Student: The target is a histidine phosphatase family protein from the Terrabacteria group, possibly a single domain of it: MTRVWLIRHGESTRAPDTVVGVTDPPLSEQGLAQARVLAVAMAARPLVRVVSSDRQRALETARIVAEPHSLPVDSTLALREIDFGAWEGRSLADLWSEEPDAARAWEQDISSTPPSFGESLHDLEGRVAMFWAGLTPLPPRGEVAIVAHRGSLAVLRALISGSTVADAFRVELDLGAAIPVVAG

The starting design is a 69-residue minibinder: MEKRLKAVVNYIKSLKDTNIKANAVKSLYNTMVFIGAMTAEEMADFLADEFKGDDEEVQEVIDSIKESL

Predicted starting complex, target first:
């Protein structure tokens, strides 16, 4: 049994009312503060491995968390947030105003209806499942930190705990927060 | 831990945006307590001492923390 810390990256520079998926904004000033706060708290944990999404908001958070432990960060595209396609960078208000039929279709069936040129939830589930299969078996001693995004972490949490993704999405994970799960 | 915690406090004090600073103080409290690095009372007392006389927004966060104990 291994404790795994699921960590949501700090706040990025993209405006909070806009869609941010696979686009790559850096950490904001608040995001850097969140990452530094997290790192001092996590310094008390016996981390032996840190894995991250390759997006800089996640990777920067992971590097800050890993530094007190003198650990490298292993990054992967498999942990990226869902690709929102043509919706990347747009506000939700503008999406409902300009593409109401597409927004409604996605809202009604988020699992199998992707945004234009983006991913569905099923697409995200597939790549996260392959990541998890490749990460196991976990280290026999110490703890693992995984730094990623709201959607990819919800999927990962569901895989680890055997819950549904819908139930995992109901658990709030704030920017710069870490939650433990037990795997093995 | 004391060195790393002081370093984070000094970093937070250097933030120019008072809302970002207040959010960082709140985040420091919540994260340290949740992860179990310090107790709620220990952390509240520490923050009250370290940020004594700081911006109004920071004092509001600390007052709210103390009221929640």
């Amino acid at each position: 049994m291994t404790r795994v810390w699921l960590i949501r990256h700090g706040e990025s520079t993209r405006a909070p009312d806009t869609v941010v998926g696979v686009t790559d904004p850096p950490l904001s000033e608040q995001g850097l503060a969140q990452a530094r706060v997290l790192a001092v708290a996590m310094a008390a944990r016996p981390l032996v491995r840190v894995v991250s999404s390759d997006r800089q908001r996640a990777l920067e958070t992971a590097r800050i968390v890993a530094e007190p432990h003198s650990l490298p960060v292993d990054s992967t595209l498999a942990l990226r947030e869902i690709d929102f396609g043509a919706w990347e960078g747009r506000s939700l208000a503008d999406l409902w105003s300009e593409e109401p039929d597409a927004a409604r279709a996605w809202e009604q069936d988020i699992s199998s209806t992707p945004p234009s040129f983006g991913e569905s939830l099923h697409d995200l589930e597939g790549r996260v499942a392959m990541f998890w299969a490749g990460l196991t078996p976990l280290p026999p001693r110490g703890e693992v930190a995984i730094v990623a995004h709201r959607g990819s972490l919800a999927v990962l949490r569901a895989l680890i705990s055997g819950s549904t993704v819908a139930d995992a999405f109901r658990v709030e994970l704030d920017l710069g927060a870490a939650i433990p799960v037990v795997a093995g | 831990m004391e060195k790393r915690l002081k370093a984070v406090v000094n970093y937070i004090k250097s933030l120019k945006d008072t809302n970002i600073k207040a959010n960082a103080v709140k985040s420091l409290y919540n994260t340290m307590v949740f992860i179990g690095a310090m107790t709620a009372e220990e952390m509240a007392d520490f923050l009250a001492d370290e940020f004594k006389g700081d911006d109004e927004e920071v004092q509001e966060v600390i007052d709210s923390i103390k009221e929640s104990l």

How does it sit?

Tutor: Its first two helices lie against a target helix running through Ala33, Val37, Val40 and Ala41. Binder Val8, Tyr11, Leu28, Thr31 and Met32 cover this largely nonpolar strip. At one end, binder Leu15 and Ile20 meet target Glu29 and Gln30; at the other, binder Arg4 reaches target Glu67 and Pro68, and binder Ile35 reaches target Trp5. All structures and outcomes here are model predictions, untested by experiment.

Student: The first round is L5F. Binder Leu5 only grazes target Val40. What happens?

Tutor: A large predicted loss follows, and the binder can no longer be placed with confidence. The aromatic ring may be too bulky here, though so faint an original contact explains little.

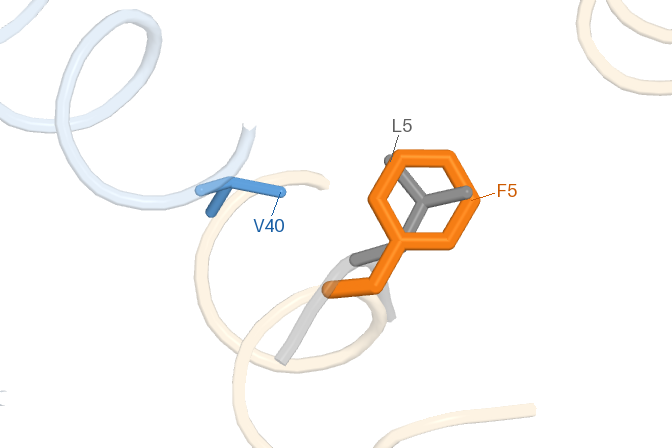
L5F beside target Val40, with the old side chain gray, the new one orange and the target's residues blue. In every panel, a dashed line is a polar contact in that particular model; some don't hold up in repeat predictions, and the text doesn't count them.

Student: What about R4H? Binder Arg4 forms a salt bridge with target Glu67 and rests on Pro68.

Tutor: That is a predicted loss. His4 lies against target Val40 and Pro68 without the salt bridge, while binder Val8 picks up target Arg36. Histidine is shorter and mostly uncharged, so it probably cannot match arginine's reach toward the acidic edge of the site.

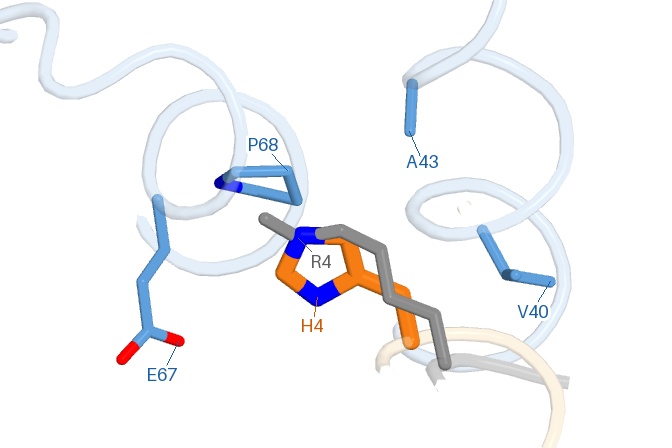
R4H with target Val40, Ala43, Glu67 and Pro68.

Student: Next come K16T and T31M together. Binder Lys16, in a loop, has no lasting target contact, while Thr31 touches target Val37, Leu38 and Ala41.

Tutor: The prediction hardly moves, so the running best stays. Thr16 makes no steady contact either, and Met31 keeps only target Ala41. Binder Arg4 gains a hydrogen bond to the backbone of target Pro68, while binder Leu15 leaves target Glu29. These shifts may cancel, but the two replacements cannot be judged separately.

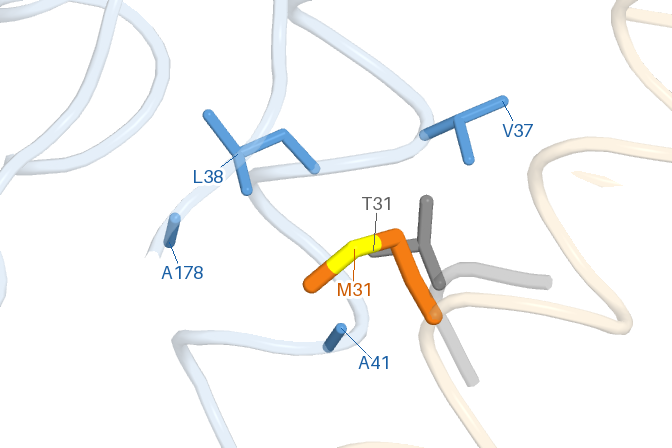
T31M with target Val37, Leu38, Ala41 and Ala178.

Student: And L28E, where the binder's leucine lies against target Val37?

Tutor: Neither a gain nor a loss is predicted, and it is not kept. Glu28 has no stable target contact, and the binder adopts a different pose. A charge suits a nonpolar patch poorly, which may prompt the move, so this does not show that glutamate fits the original arrangement.

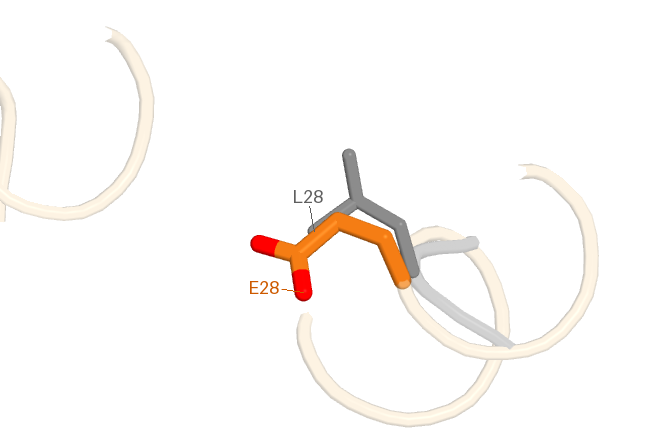
L28E, with the old binder laid onto the new pose and no target residue near enough to draw.

Student: How does I12L fare? Binder Ile12 just brushes target Val37.

Tutor: It comes out about level and is left behind. Leu12 brushes target Ala33 instead, and binder Thr31 loses target Val37. Exchanging similar nonpolar side chains at the margin seems to matter little.

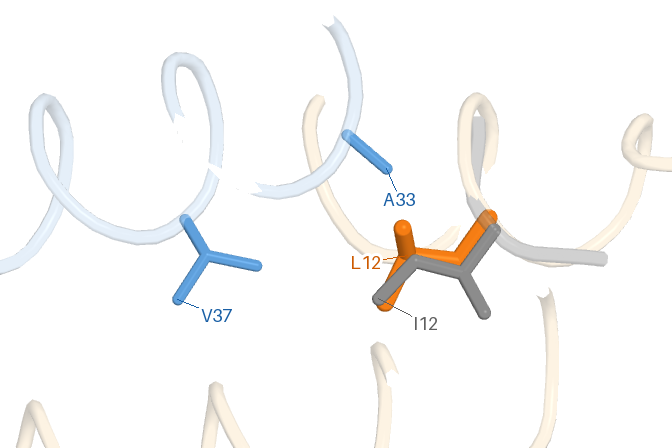
I12L with target Ala33 and Val37.

Student: This round pairs R4F with Y11E. Binder Arg4 has its contacts with target Glu67 and Pro68, and Tyr11 lies across target Ala33 and Arg36.

Tutor: The predicted loss is large, with no reliable pose. Phenylalanine cannot form a salt bridge, and glutamate lacks tyrosine's broad packing face, even if its charge might complement target Arg36. Either replacement, or both, could be responsible.

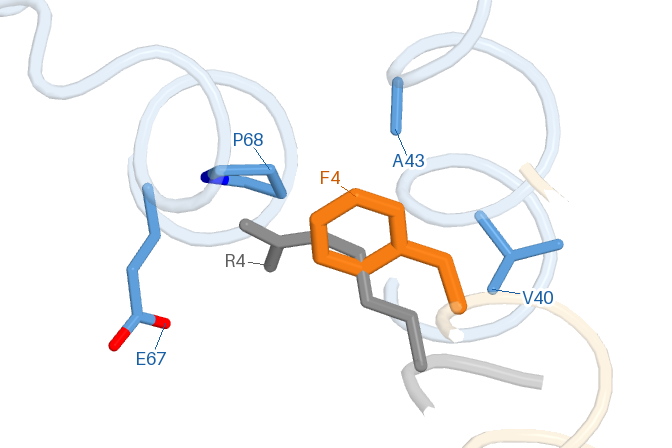
R4F with target Val40, Ala43, Glu67 and Pro68.

Student: What does M32L do? Binder Met32 covers target Val40 and Ala41.

Tutor: It brings a predicted loss. Leu32 keeps only target Ala41, and binder Ile35 loses target Met42 and Arg45, although binder Val8 gains target Arg36. Methionine's longer, flexible chain probably spans this surface in a way that branched leucine cannot.

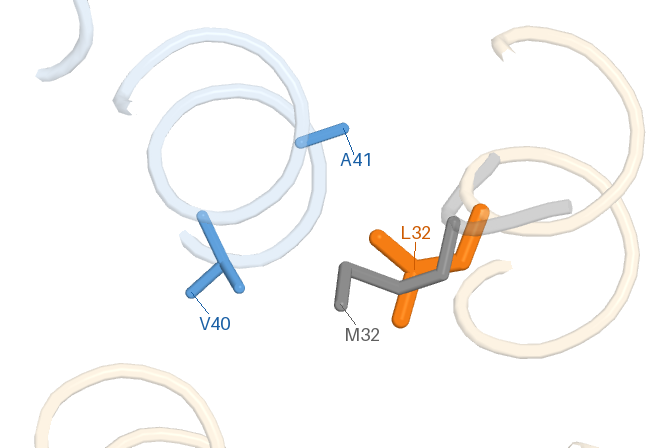
M32L with target Val40 and Ala41.

Student: Then I20V, at a binder isoleucine that rests on target Gln30?

Tutor: Here the prediction is a gain, and this becomes the running best. Val20 touches both target Glu29 and Gln30, and binder Val8 adds target Arg36. The smaller side chain may let this end of the helix settle closer.

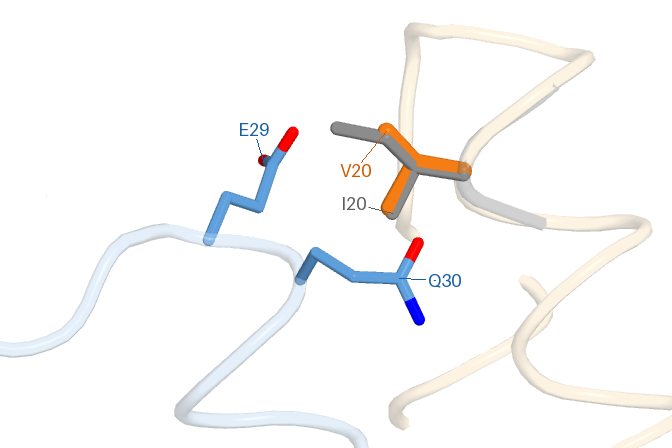
I20V with target Glu29 and Gln30.

Student: How about S27N? Binder Ser27 only skims target Gln34 and Val37.

Tutor: A predicted gain carries it forward alongside I20V. Asn27 skims the same two residues, so the contacts do not explain the improvement.

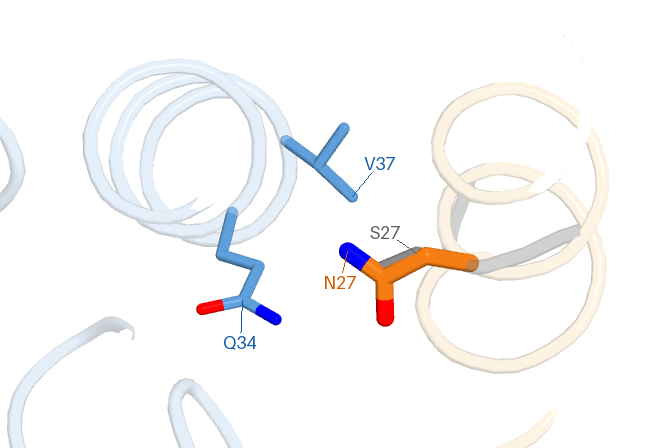
S27N with target Gln34 and Val37.

Student: Next is I35F. Binder Ile35 sits among target Trp5, Ala41, Met42 and Arg45.

Tutor: The result is essentially unchanged, so the running best keeps isoleucine. Phe35 holds those contacts and adds target Leu38, but binder Phe34 loses target Pro180 and binder Ala37 loses target Ala41. The ring seems to fit, perhaps at its neighbours' expense.

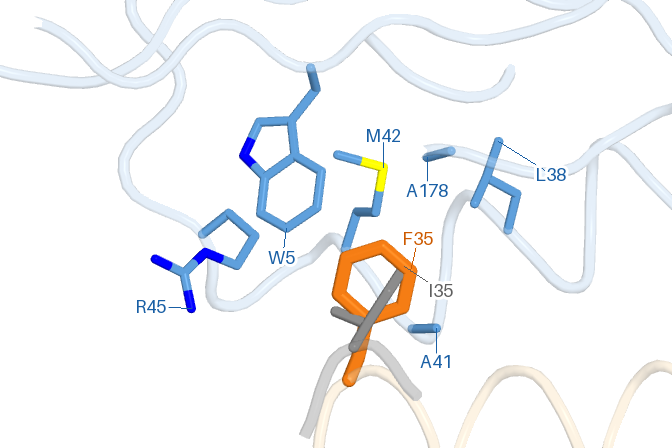
I35F with target Trp5, Leu38, Ala41, Met42, Arg45 and Ala178.

Student: And R4K? In the running best, binder Arg4 rests on target Pro68 without a steady salt bridge.

Tutor: The model predicts a large loss. Lys4 makes only glancing contact with target Val40, Ala43 and Pro68, and binder Ala37 loses target Ala41. Positive charge alone appears insufficient. Since histidine also falls short, arginine's combination of length and a flat guanidinium tip may be what matters.

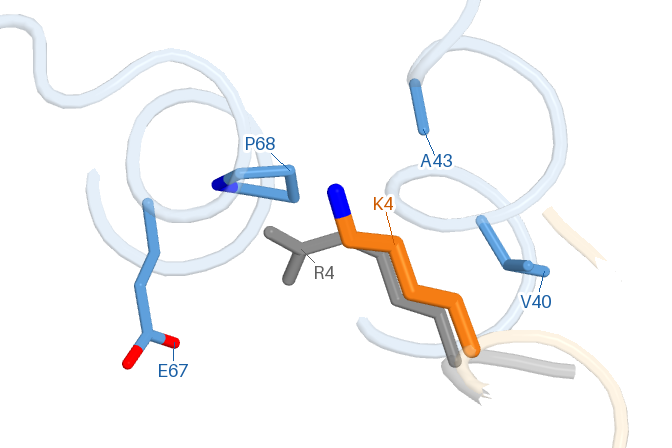
R4K with target Val40, Ala43, Glu67 and Pro68.

Student: What comes of L28I, with binder Leu28 still against target Val37?

Tutor: A predicted loss. Ile28 still touches target Val37, but binder Ile35 loses target Arg45. Branching next to the backbone may shift how the helix sits in this pose, a constraint that the glutamate variant perhaps escapes by sitting differently.

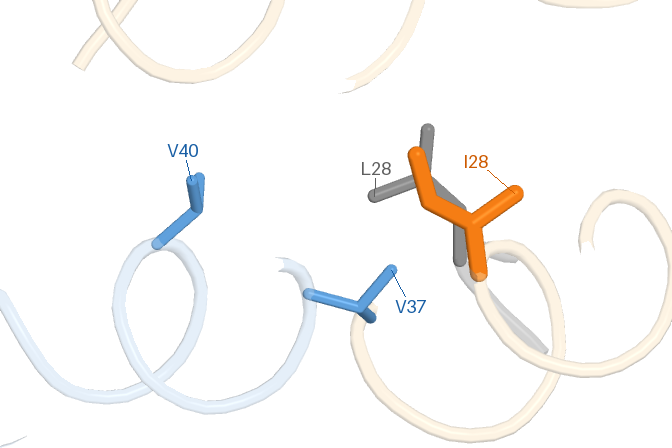
L28I with target Val37 and Val40.

Student: Now M1Y and V8Y together. Binder Met1 lightly touches target Val40 and Ala44, while Val8 nestles against target Arg36, Val37 and Val40.

Tutor: Together they give a large predicted loss, and the pose becomes uncertain. I suspect tyrosine is too big for the close quarters at binder position 8, but M1Y may contribute.

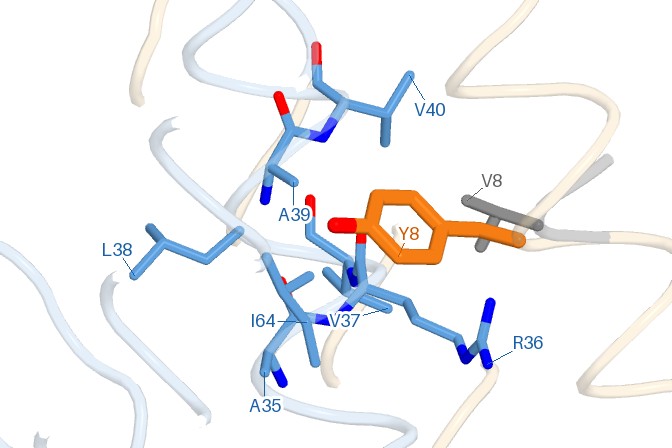
V8Y laid onto the earlier design's pose, with target residues including Arg36, Val37 and Val40.

Student: What about V8R with K16R? Binder Val8 has those same partners, and Lys16 has no steady ones.

Tutor: Again the predicted loss is large, with no dependable placement. Arg8 would bring a long, charged chain against the target's valines and near its positive Arg36. That is the likelier cause, although K16R is not examined alone.

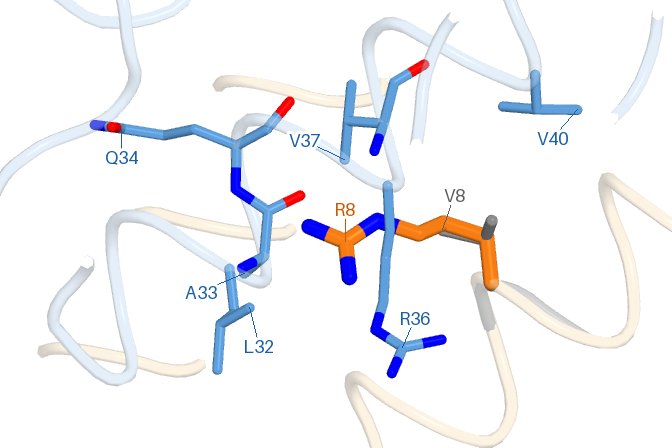
V8R laid onto the earlier design's pose, with target residues including Ala33, Arg36, Val37 and Val40.

Student: Then A7E, where the binder's alanine has no lasting contact with the target?

Tutor: This earns a predicted gain and joins the running best. Glu7 has no lasting contact either, so direct contacts offer no explanation. It might steady its own helix by pairing with nearby basic residues, but that is conjecture.

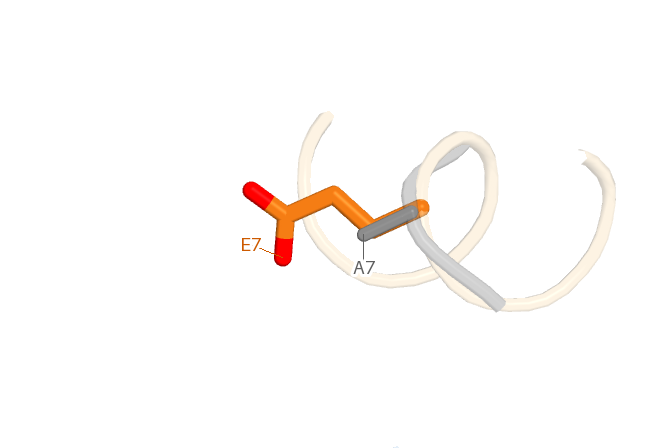
A7E, with no target residue near enough to draw.

Student: And V8I with I35F? Binder Val8 touches target Arg36, Val37 and Val40, and Ile35 now touches target Trp5, Ala41 and Met42.

Tutor: The pair yields a predicted gain, and both are kept. Ile8 retains valine's partners, while Phe35 adds target Leu38 and Arg45. Binder Arg4 gains target Val40 but loses the Glu67 salt bridge, which is present again in the preceding design. Binder Leu5 leaves target Val40, and binder Phe34 leaves target Pro180.

Fuller nonpolar packing may outweigh those losses. I35F alone makes no difference earlier, which hints at a role for V8I, but the background has changed and V8I is never tried alone.

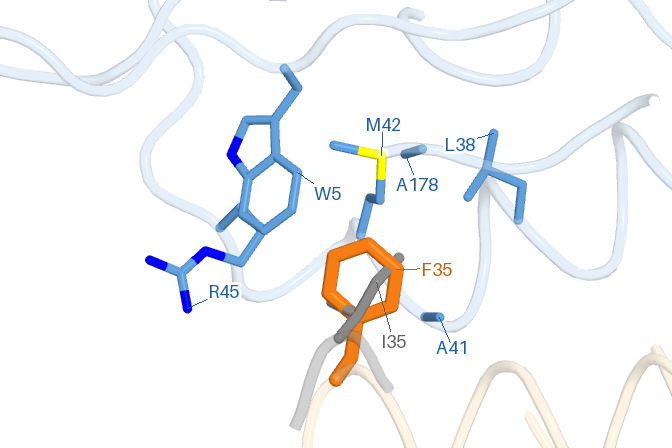
I35F with target Trp5, Leu38, Ala41, Met42, Arg45 and Ala178.

Student: Which design is best overall?

Tutor: That last one, carrying A7E, V8I, I20V, S27N and I35F. It shows a large predicted gain over the start, with a confidently modelled interface that includes a hydrogen bond from binder Asn23 to target Gln30.

Its sequence is: MEKRLKEIVNYIKSLKDTNVKANAVKNLYNTMVFFGAMTAEEMADFLADEFKGDDEEVQEVIDSIKESL

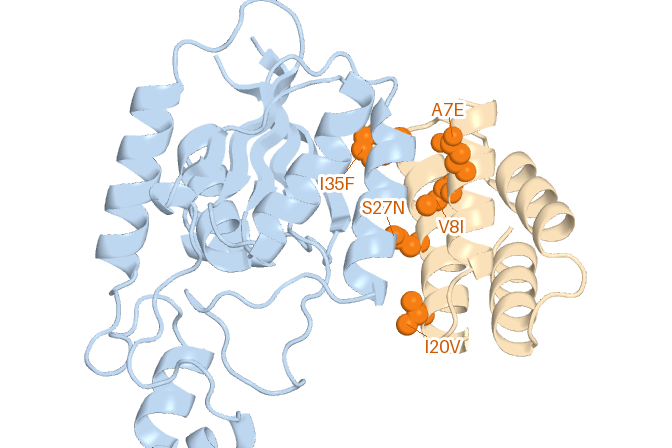
The whole final complex, with the target pale blue, the binder pale orange and the side chains that differ from the start as orange spheres.

Student: So what does this target want from a binder?

Tutor: The predictions favor closely fitted nonpolar side chains over the target's Val37, Val40 and Ala41. On the binder, that means valine or isoleucine at 8, leucine at 28 and flexible methionine at 32. Isoleucine or phenylalanine at 35 fills the patch beside target Trp5 and Met42, while binder Tyr11 and Thr31 flank the strip.

At the edges, they favor binder Arg4 against target Pro68, with or without its salt bridge, and compact binder Val20 beside target Glu29 and Gln30. Binder Glu7 and Asn27 help for reasons the contacts leave open.

They disfavor phenylalanine at binder position 5, histidine or lysine at 4, isoleucine at 28 and leucine at 32. Bulky or charged residues at 8 and glutamate at 11 also look risky, though that evidence comes only from paired replacements.